Biochemist: What surface of the target does this antibody Fv cover?

Structural biologist: The target is a PqqD family protein from Chromatiales. The Fv covers a largely hydrophobic stretch of strand, the neighbouring helices and nearby loops, with many acidic side chains among them.

Biochemist: Here are the starting sequences.

Target: MCMPLSPSTLLQLHTDIRQTRVSDEGIILRQEDGEILVVNEVAIRFVELIDGNRNLDELTDILLQEYKVDRSTLADDLAEYASELISHNVLSITAS

Fv: VH: EVQLVESGGGLVKPGGSLKLSCAASGFSFAIYDMSWVRQTPEKRLEWVAMIRAVSGNTYYPDSVKGRFTISRDNAKNTLYLQMSSLRSEDTAMYYCARVFMNDPFDYWGQGTLVTVSS VL: DIQMTQSPASQSASLGESVTITCLASQTIFSILAWYQQKPGKSPQLLIYAASYLADGVPSRFSGSGSGTKFSFKISSLQAEDFVSYYCQQGLFSRFTFGGGTKLEIK

This is the structural model for those sequences.
Amino acid sequence: MCMPLSPSTLLQLHTDIRQTRVSDEGIILRQEDGEILVVNEVAIRFVELIDGNRNLDELTDILLQEYKVDRSTLADDLAEYASELISHNVLSITAS
Amino acid sequence: EVQLVESGGGLVKPGGSLKLSCAASGFSFAIYDMSWVRQTPEKRLEWVAMIRAVSGNTYYPDSVKGRFTISRDNAKNTLYLQMSSLRSEDTAMYYCARVFMNDPFDYWGQGTLVTVSS
Amino acid sequence: DIQMTQSPASQSASLGESVTITCLASQTIFSILAWYQQKPGKSPQLLIYAASYLADGVPSRFSGSGSGTKFSFKISSLQAEDFVSYYCQQGLFSRFTFGGGTKLEIK
Repeated sequence: MCMPLSPSTLLQLHTDIRQTRVSDEGIILRQEDGEILVVNEVAIRFVELIDGNRNLDELTDILLQEYKVDRSTLADDLAEYASELISHNVLSITAS
Repeated sequence: EVQLVESGGGLVKPGGSLKLSCAASGFSFAIYDMSWVRQTPEKRLEWVAMIRAVSGNTYYPDSVKGRFTISRDNAKNTLYLQMSSLRSEDTAMYYCARVFMNDPFDYWGQGTLVTVSS
Repeated sequence: DIQMTQSPASQSASLGESVTITCLASQTIFSILAWYQQKPGKSPQLLIYAASYLADGVPSRFSGSGSGTKFSFKISSLQAEDFVSYYCQQGLFSRFTFGGGTKLEIK
């Protein structure tokens, strides 16, 4: 079974990923196979913040300033988002 | 754990109005899009409304557009459905549902029954 | 709106067998397709999303495939608890439509 992501997990985008916003949605293109994921505004904002130098804790802190939610609950939700995007080959874990 | 609890269903006459509520807990309600989905007596599933977490934009199928209004109160972690001009074909079990990322309904409440009858 | 044609409406099978349920979309929905299970008296539960990804906790005997307009859902090695109802749902651009459902009955 999958391991839960730790707060110190460092994330990066796969190099074949392009993303953009259209209205109130995000579109993520996997260039290698041409697959498209349509995500909501929070998910696309999360992806936009991933620069290869931020861990989940840091991403959570940034998003806490943008959304009025409980920190521990948001941390859990973002870990789930990250795990989902990893399973779709959008994100990968950067080895430490 | 994610919990969604609907309330406000009941018996109403055609042309009447009813407001449903859905209490949410166990997740960051303010960042999730939310939806209402109904199941008719014939067991058909029909989406009836969706509201975006951030933009607040709302979406409806033609069958309810202009009669139903979805809204949310992020301070109270509550989703609402205001129904008006009710018809007998609106009789259904109404479910509150969380939208995961953009399209699947990953958590559903237990439902609240709305019966529209003379 | 995009119509989802789900077939069959009902299917009989025995324990240990495999069954396949099909959904056809009236236009391409890429892979934006979910499958739900509904037990009598309960709300639907997500089994598969994005055509082929299993939701958390879903047994591996459940699988989904397809893209574009034709989608399949398969249950391998049927268990007693699997003889319930199943629905597909498309969610392209937040306008959701469901298939008509399939009731799976024990033979």

Structural biologist: I label binder residues HC or LC, for heavy or light chain, and unlabelled residues are the target's. Numbering is sequential along each chain, not by an antibody scheme. All structures and binding changes are computed, with no measurement to confirm them.

Biochemist: The first trial is HC A30G. Is that a stronger binder, a weaker binder or no change?

Structural biologist: No change is predicted. HC Ala30 only grazes target Lys68 and Val69, and glycine still brushes Val69, though HC Ser55 loses its hydrogen bond to Asp24. The starting design remains the parent, meaning the best so far.

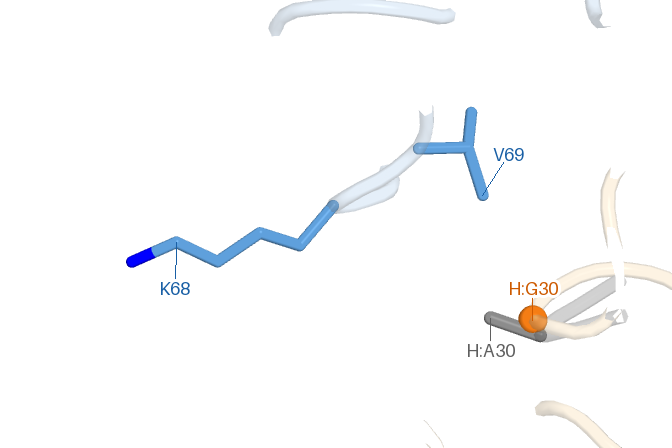
HC A30G, with the old side chain gray, the new one orange, and target Lys68 and Val69 blue. Here and below, any dashes link polar atoms that lie close in one sampled model; only those that persist from model to model count as bonds in the text.

Biochemist: Is HC N102R stronger or weaker than the parent?

Structural biologist: Weaker, by prediction. In CDR-H3, HC Asn102 hydrogen-bonds to Glu25 and rests against Val38 and Val39. Arginine trades these for Leu37 and a hydrogen bond to His88, so it may be too long for the original niche.

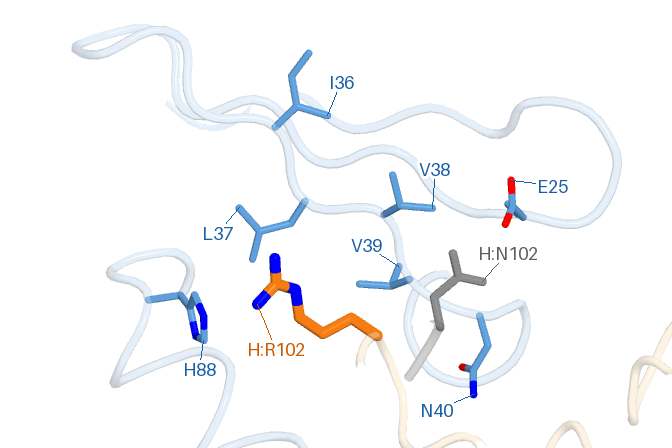
HC N102R with target Glu25, Leu37, Val38, Val39 and His88.

Biochemist: What's the verdict on LC Y49L?

Structural biologist: Neutral, with predicted binding unchanged. This framework tyrosine lies against Glu84 and hydrogen-bonds to it, whereas leucine just skims Glu84 and His88. A new salt bridge from HC Arg98 to Glu80 may help compensate.

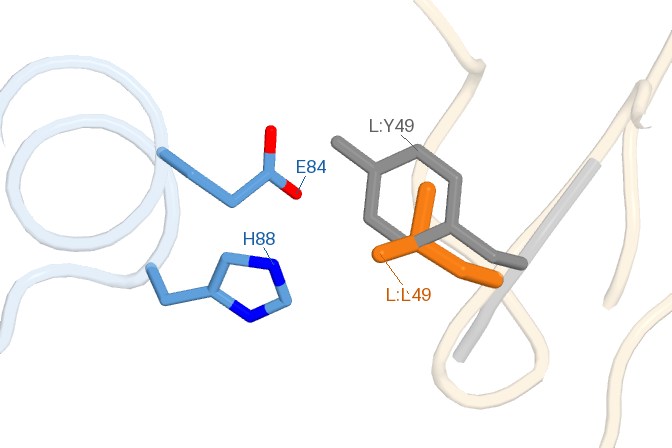
LC Y49L with target Glu84 and His88.

Biochemist: Where does HC N102K fall: stronger, weaker or unchanged?

Structural biologist: Weaker, in the model. Lysine keeps the contacts with Val38 and Val39 and even forms a salt bridge with Glu25, so the contacts don't explain the loss. Taken with arginine, it suggests that long, positive side chains fit poorly here.

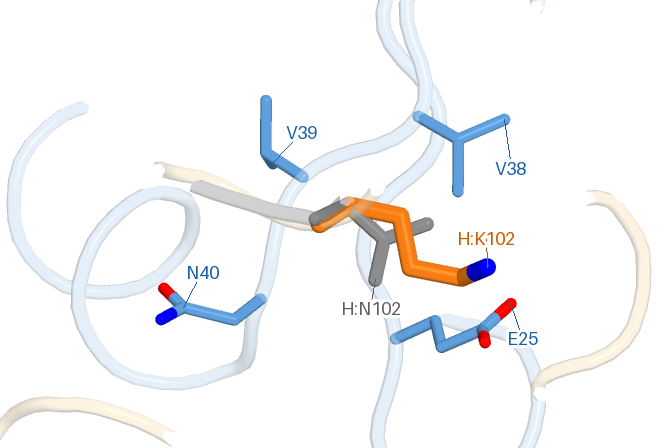
HC N102K with target Glu25, Val38, Val39 and Asn40.

Biochemist: Does HC I31Y bind more or less strongly than the parent?

Structural biologist: Far less strongly, as computed. HC Ile31 in CDR-H1 nestles against Val42 and Tyr67. With tyrosine, the Fv adopts a different pose, and the ring meets Met1 and Ser87. The original site probably cannot accommodate its bulk.

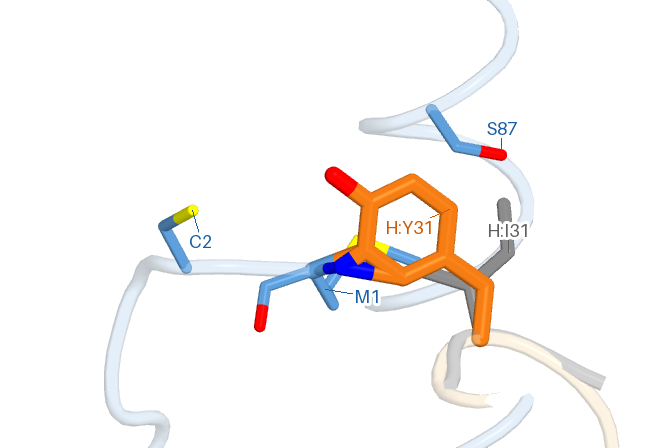
HC I31Y, with the old binder laid onto the new pose, beside target Met1, Cys2 and Ser87.

Biochemist: What's the call on LC F93N?

Structural biologist: Favourable: predicted binding improves, and this becomes the parent. LC Phe93 in CDR-L3 only brushes Glu25 and Val38, and asparagine makes no lasting contact. No new interaction explains the gain, though a small polar residue may suit a spot where a ring has little to bury against.

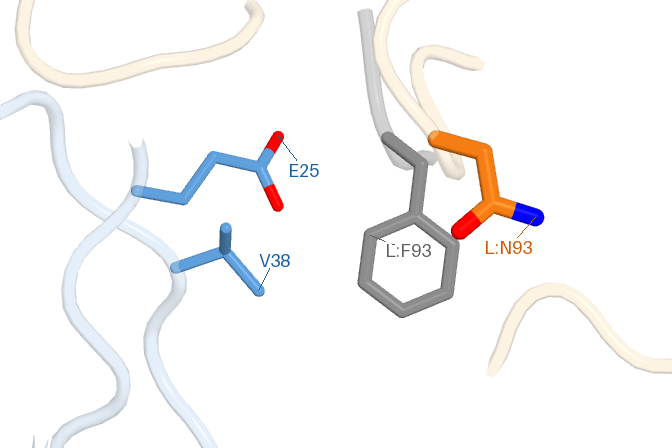
LC F93N with target Glu25 and Val38.

Biochemist: Sort HC A30R for me: stronger, weaker or no change?

Structural biologist: No predicted change. Arginine leans on Val69, which alanine hardly reaches. Elsewhere, HC Asn102 gains a backbone hydrogen bond with Val38 while HC Met101 loses one with Asn40, perhaps an even trade. The parent stays.

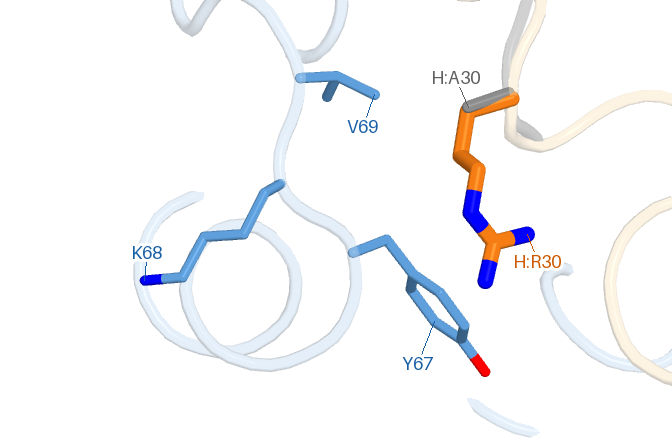
HC A30R with target Tyr67, Lys68 and Val69.

Biochemist: Is HC M101I a stronger or weaker binder than the parent?

Structural biologist: Stronger, by prediction, so the swap is kept. HC Met101 contacts Val39, Tyr81, Glu84 and Leu85, with a backbone hydrogen bond to Asn40. Isoleucine settles on Leu37 and Val39, and neighbouring HC Asn102 now hydrogen-bonds to the Val38 backbone, although HC Tyr32 loses its bond to Asp77. The stiffer, branched side chain may help CDR-H3 pair with the target strand.

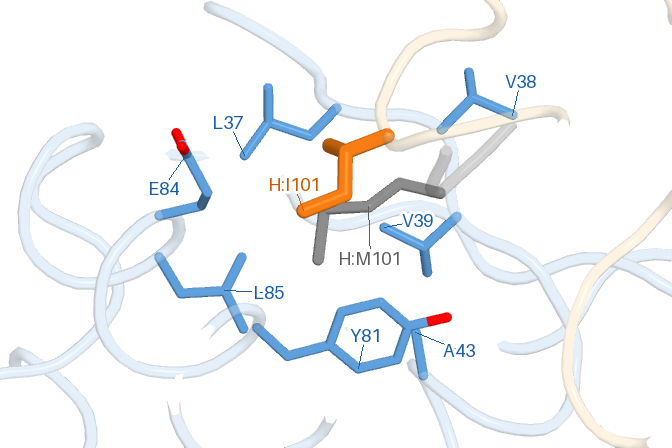
HC M101I with target Leu37, Val38, Val39, Tyr81, Glu84 and Leu85.

Biochemist: What's the verdict on HC D33G/R52V/N102D with LC Y53R?

Structural biologist: Unfavourable, with far weaker predicted binding. HC Gly33 gives up contact with Asn40, and HC Val52 cannot make the arginine's salt bridges to Asp24 and Glu25. Like charges also meet: HC Asp102 lies near Glu84 and LC Arg53 near target Arg30, though both hydrogen-bond to His88. Poorer charge matching is plausible, but no single swap can be blamed.

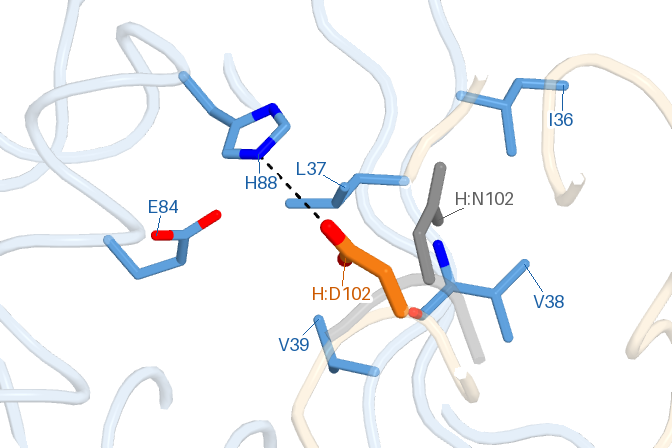
HC N102D with target Leu37, Val38, Glu84 and His88.

Biochemist: Which bin takes HC V54G: stronger, weaker or unchanged?

Structural biologist: Unchanged, as modelled. HC Val54 in CDR-H2 sits against Glu41 and Tyr67, which glycine scarcely reaches. That packing seems dispensable, or is offset by a new hydrogen bond from HC Asp33 to Asn40.

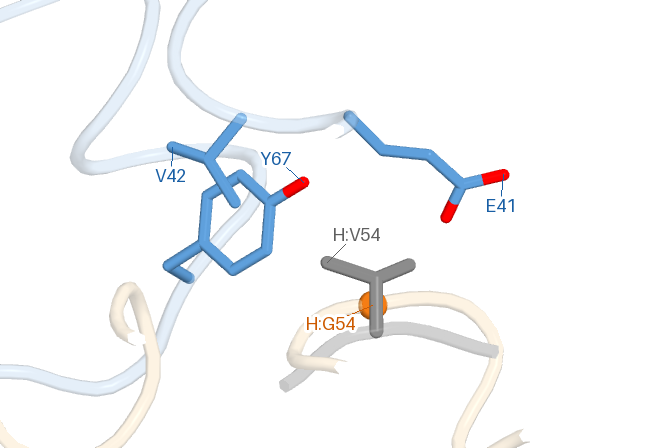
HC V54G with target Glu41, Val42 and Tyr67.

Biochemist: Is HC S28E/Y32L/N102D with LC Y49N stronger or weaker than the parent?

Structural biologist: Far weaker, by prediction. HC Ser28 hydrogen-bonds to Asp77 and the Leu74 backbone. Glutamate keeps its own backbone bond to Asp77, but its side chain turns to the Asp70 backbone. HC Leu32 rests on Tyr81, where tyrosine rests on Asp77. HC Asp102 and LC Asn49 retain their predecessors' hydrogen bonds. Disturbing the Asp77 site and adding acids against an acidic surface may both hurt, but this trial can't separate them.

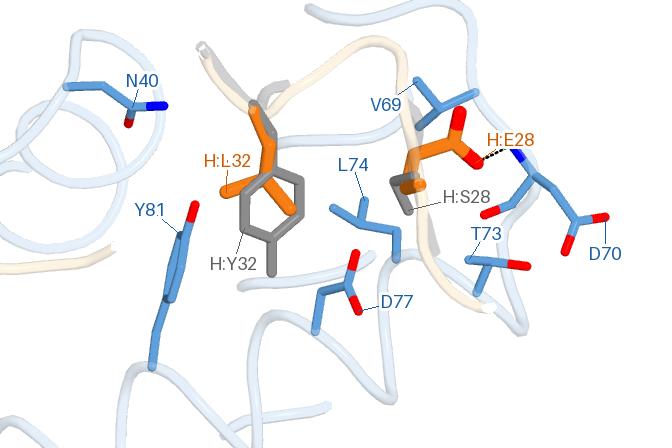
HC S28E/Y32L with target Val69, Asp70, Leu74, Asp77 and Tyr81.

Biochemist: How does HC D103W fare?

Structural biologist: It's neutral, with computed binding about the same. Tryptophan removes a negative charge near Glu25 and lies across Glu25, Val38, Val39 and Asn40. That looks helpful, so the contacts don't account for the flat result.

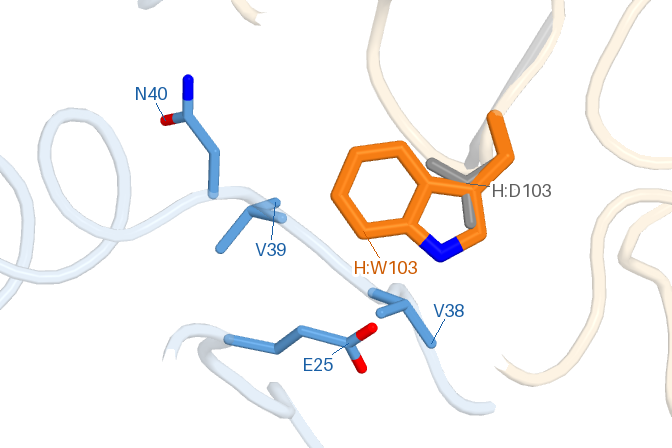
HC D103W with target Glu25, Val38, Val39 and Asn40.

Biochemist: Stronger, weaker or no change for HC V99I?

Structural biologist: No change is expected. Neither side chain at this CDR-H3 position holds a contact with the target, and the parent stays.

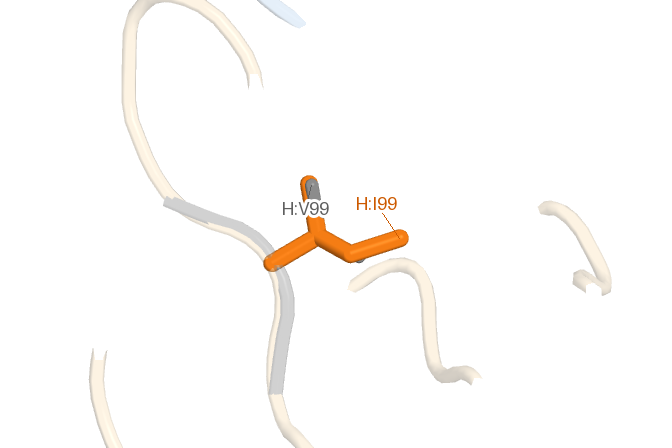
HC V99I, with no target residue close enough to draw.

Biochemist: Is LC F30Y stronger or weaker than the parent?

Structural biologist: Neither, it's predicted to be about on par. Both rings rest on Ile36 from CDR-L1, and the hydroxyl seems to add little.

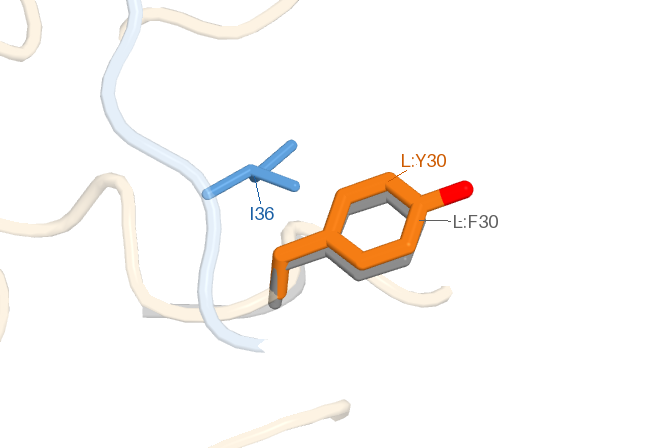
LC F30Y with target Ile36.

Biochemist: What's the verdict on HC V99I/D103N with LC Y49N/S94G?

Structural biologist: Favourable: modelled binding improves, and all four swaps enter the parent. HC Asn103 removes the like charge beside Glu25. LC Asn49 gives up the tyrosine's hydrogen bonds to Glu84 and His88, LC Gly94 loses a faint touch on Glu25, and HC Ile99 stays out of contact. Elsewhere, HC Tyr32 regains its bond to Asp77, HC Ile101 reaches Leu85 and LC Ile32 meets Val38. Charge relief may contribute, but HC D103W removes that charge without a gain, so the credit stays with the combination.

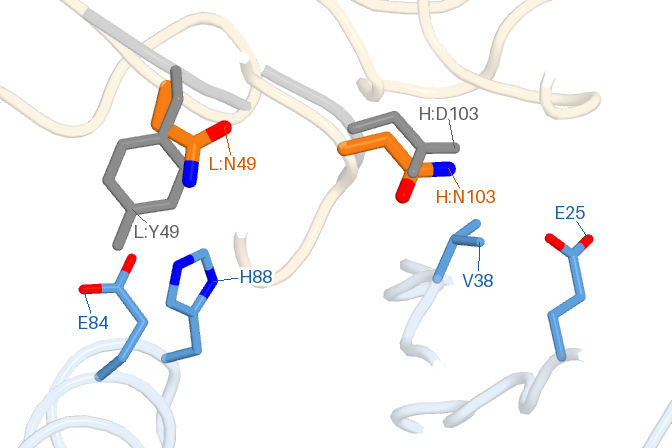
LC Y49N and HC D103N with target Glu25, Val38, Glu84 and His88.

Biochemist: How would you sort HC R98K with LC A50S/Y53G/L92F: stronger, weaker or unchanged?

Structural biologist: Unchanged, by prediction, so the parent stands. LC Ser50 gains a hydrogen bond to His88 as LC Gly53 loses the tyrosine's packing there. LC Phe92 sits more fully on Ile36, while HC Lys98 drops glancing contacts with Asp77 and Glu80. Gains and losses may cancel.

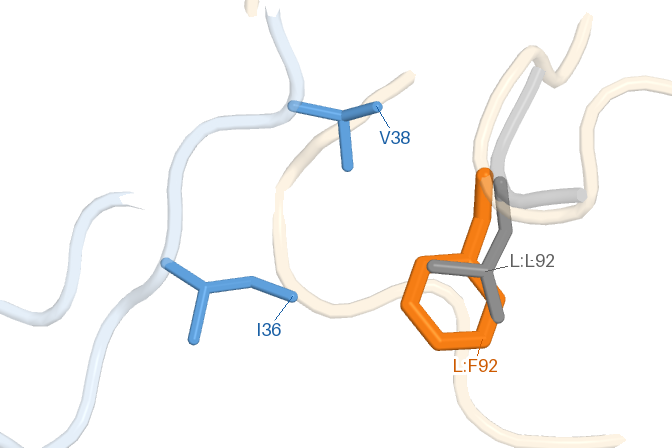
LC L92F with target Ile36 and Val38.

Biochemist: Which design comes out best overall?

Structural biologist: The one carrying HC V99I/M101I/D103N and LC Y49N/F93N/S94G. It is predicted to bind far better than the start, with a confidently modelled interface.

Its sequence: VH: EVQLVESGGGLVKPGGSLKLSCAASGFSFAIYDMSWVRQTPEKRLEWVAMIRAVSGNTYYPDSVKGRFTISRDNAKNTLYLQMSSLRSEDTAMYYCARIFINNPFDYWGQGTLVTVSS VL: DIQMTQSPASQSASLGESVTITCLASQTIFSILAWYQQKPGKSPQLLINAASYLADGVPSRFSGSGSGTKFSFKISSLQAEDFVSYYCQQGLNGRFTFGGGTKLEIK

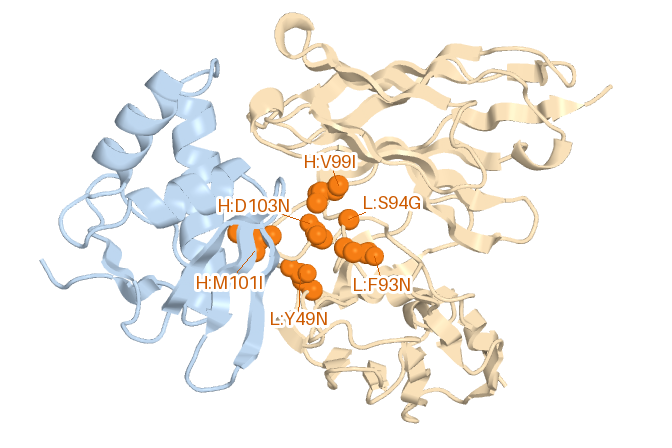
The final complex, with the target pale blue, the binder pale orange and side chains that differ from the start as orange spheres.

Biochemist: So what does this target want from a binder?

Structural biologist: The predictions favour a CDR-H3 that spans strand and helix. Aromatic HC Phe100 lies on Glu80, Tyr81 and Glu84, branched, hydrophobic HC Ile101 bridges Val39 and that helix, and compact, neutral HC Asn102 pairs with the Val38 backbone.

Around it, the modelled interface meets acids with positive charge and hydrogen-bond donors: HC Arg52 at Asp24 and Glu25, HC Ser55, HC Asn57 and HC Tyr59 at Asp24, and HC Ser28 and HC Tyr32 at Asp77, though no trial isolates these. HC Ile31 supplies an aliphatic fit against Val42 and Tyr67, and either phenylalanine or tyrosine at LC position 30 covers Ile36. Asparagine is favoured over phenylalanine at LC position 93.

The predictions argue against tyrosine at HC position 31, long positive side chains at HC position 102, and combinations that remove the partners of target acids while adding like charges. Extra contact alone, as at HC positions 30 and 103, brings no predicted gain.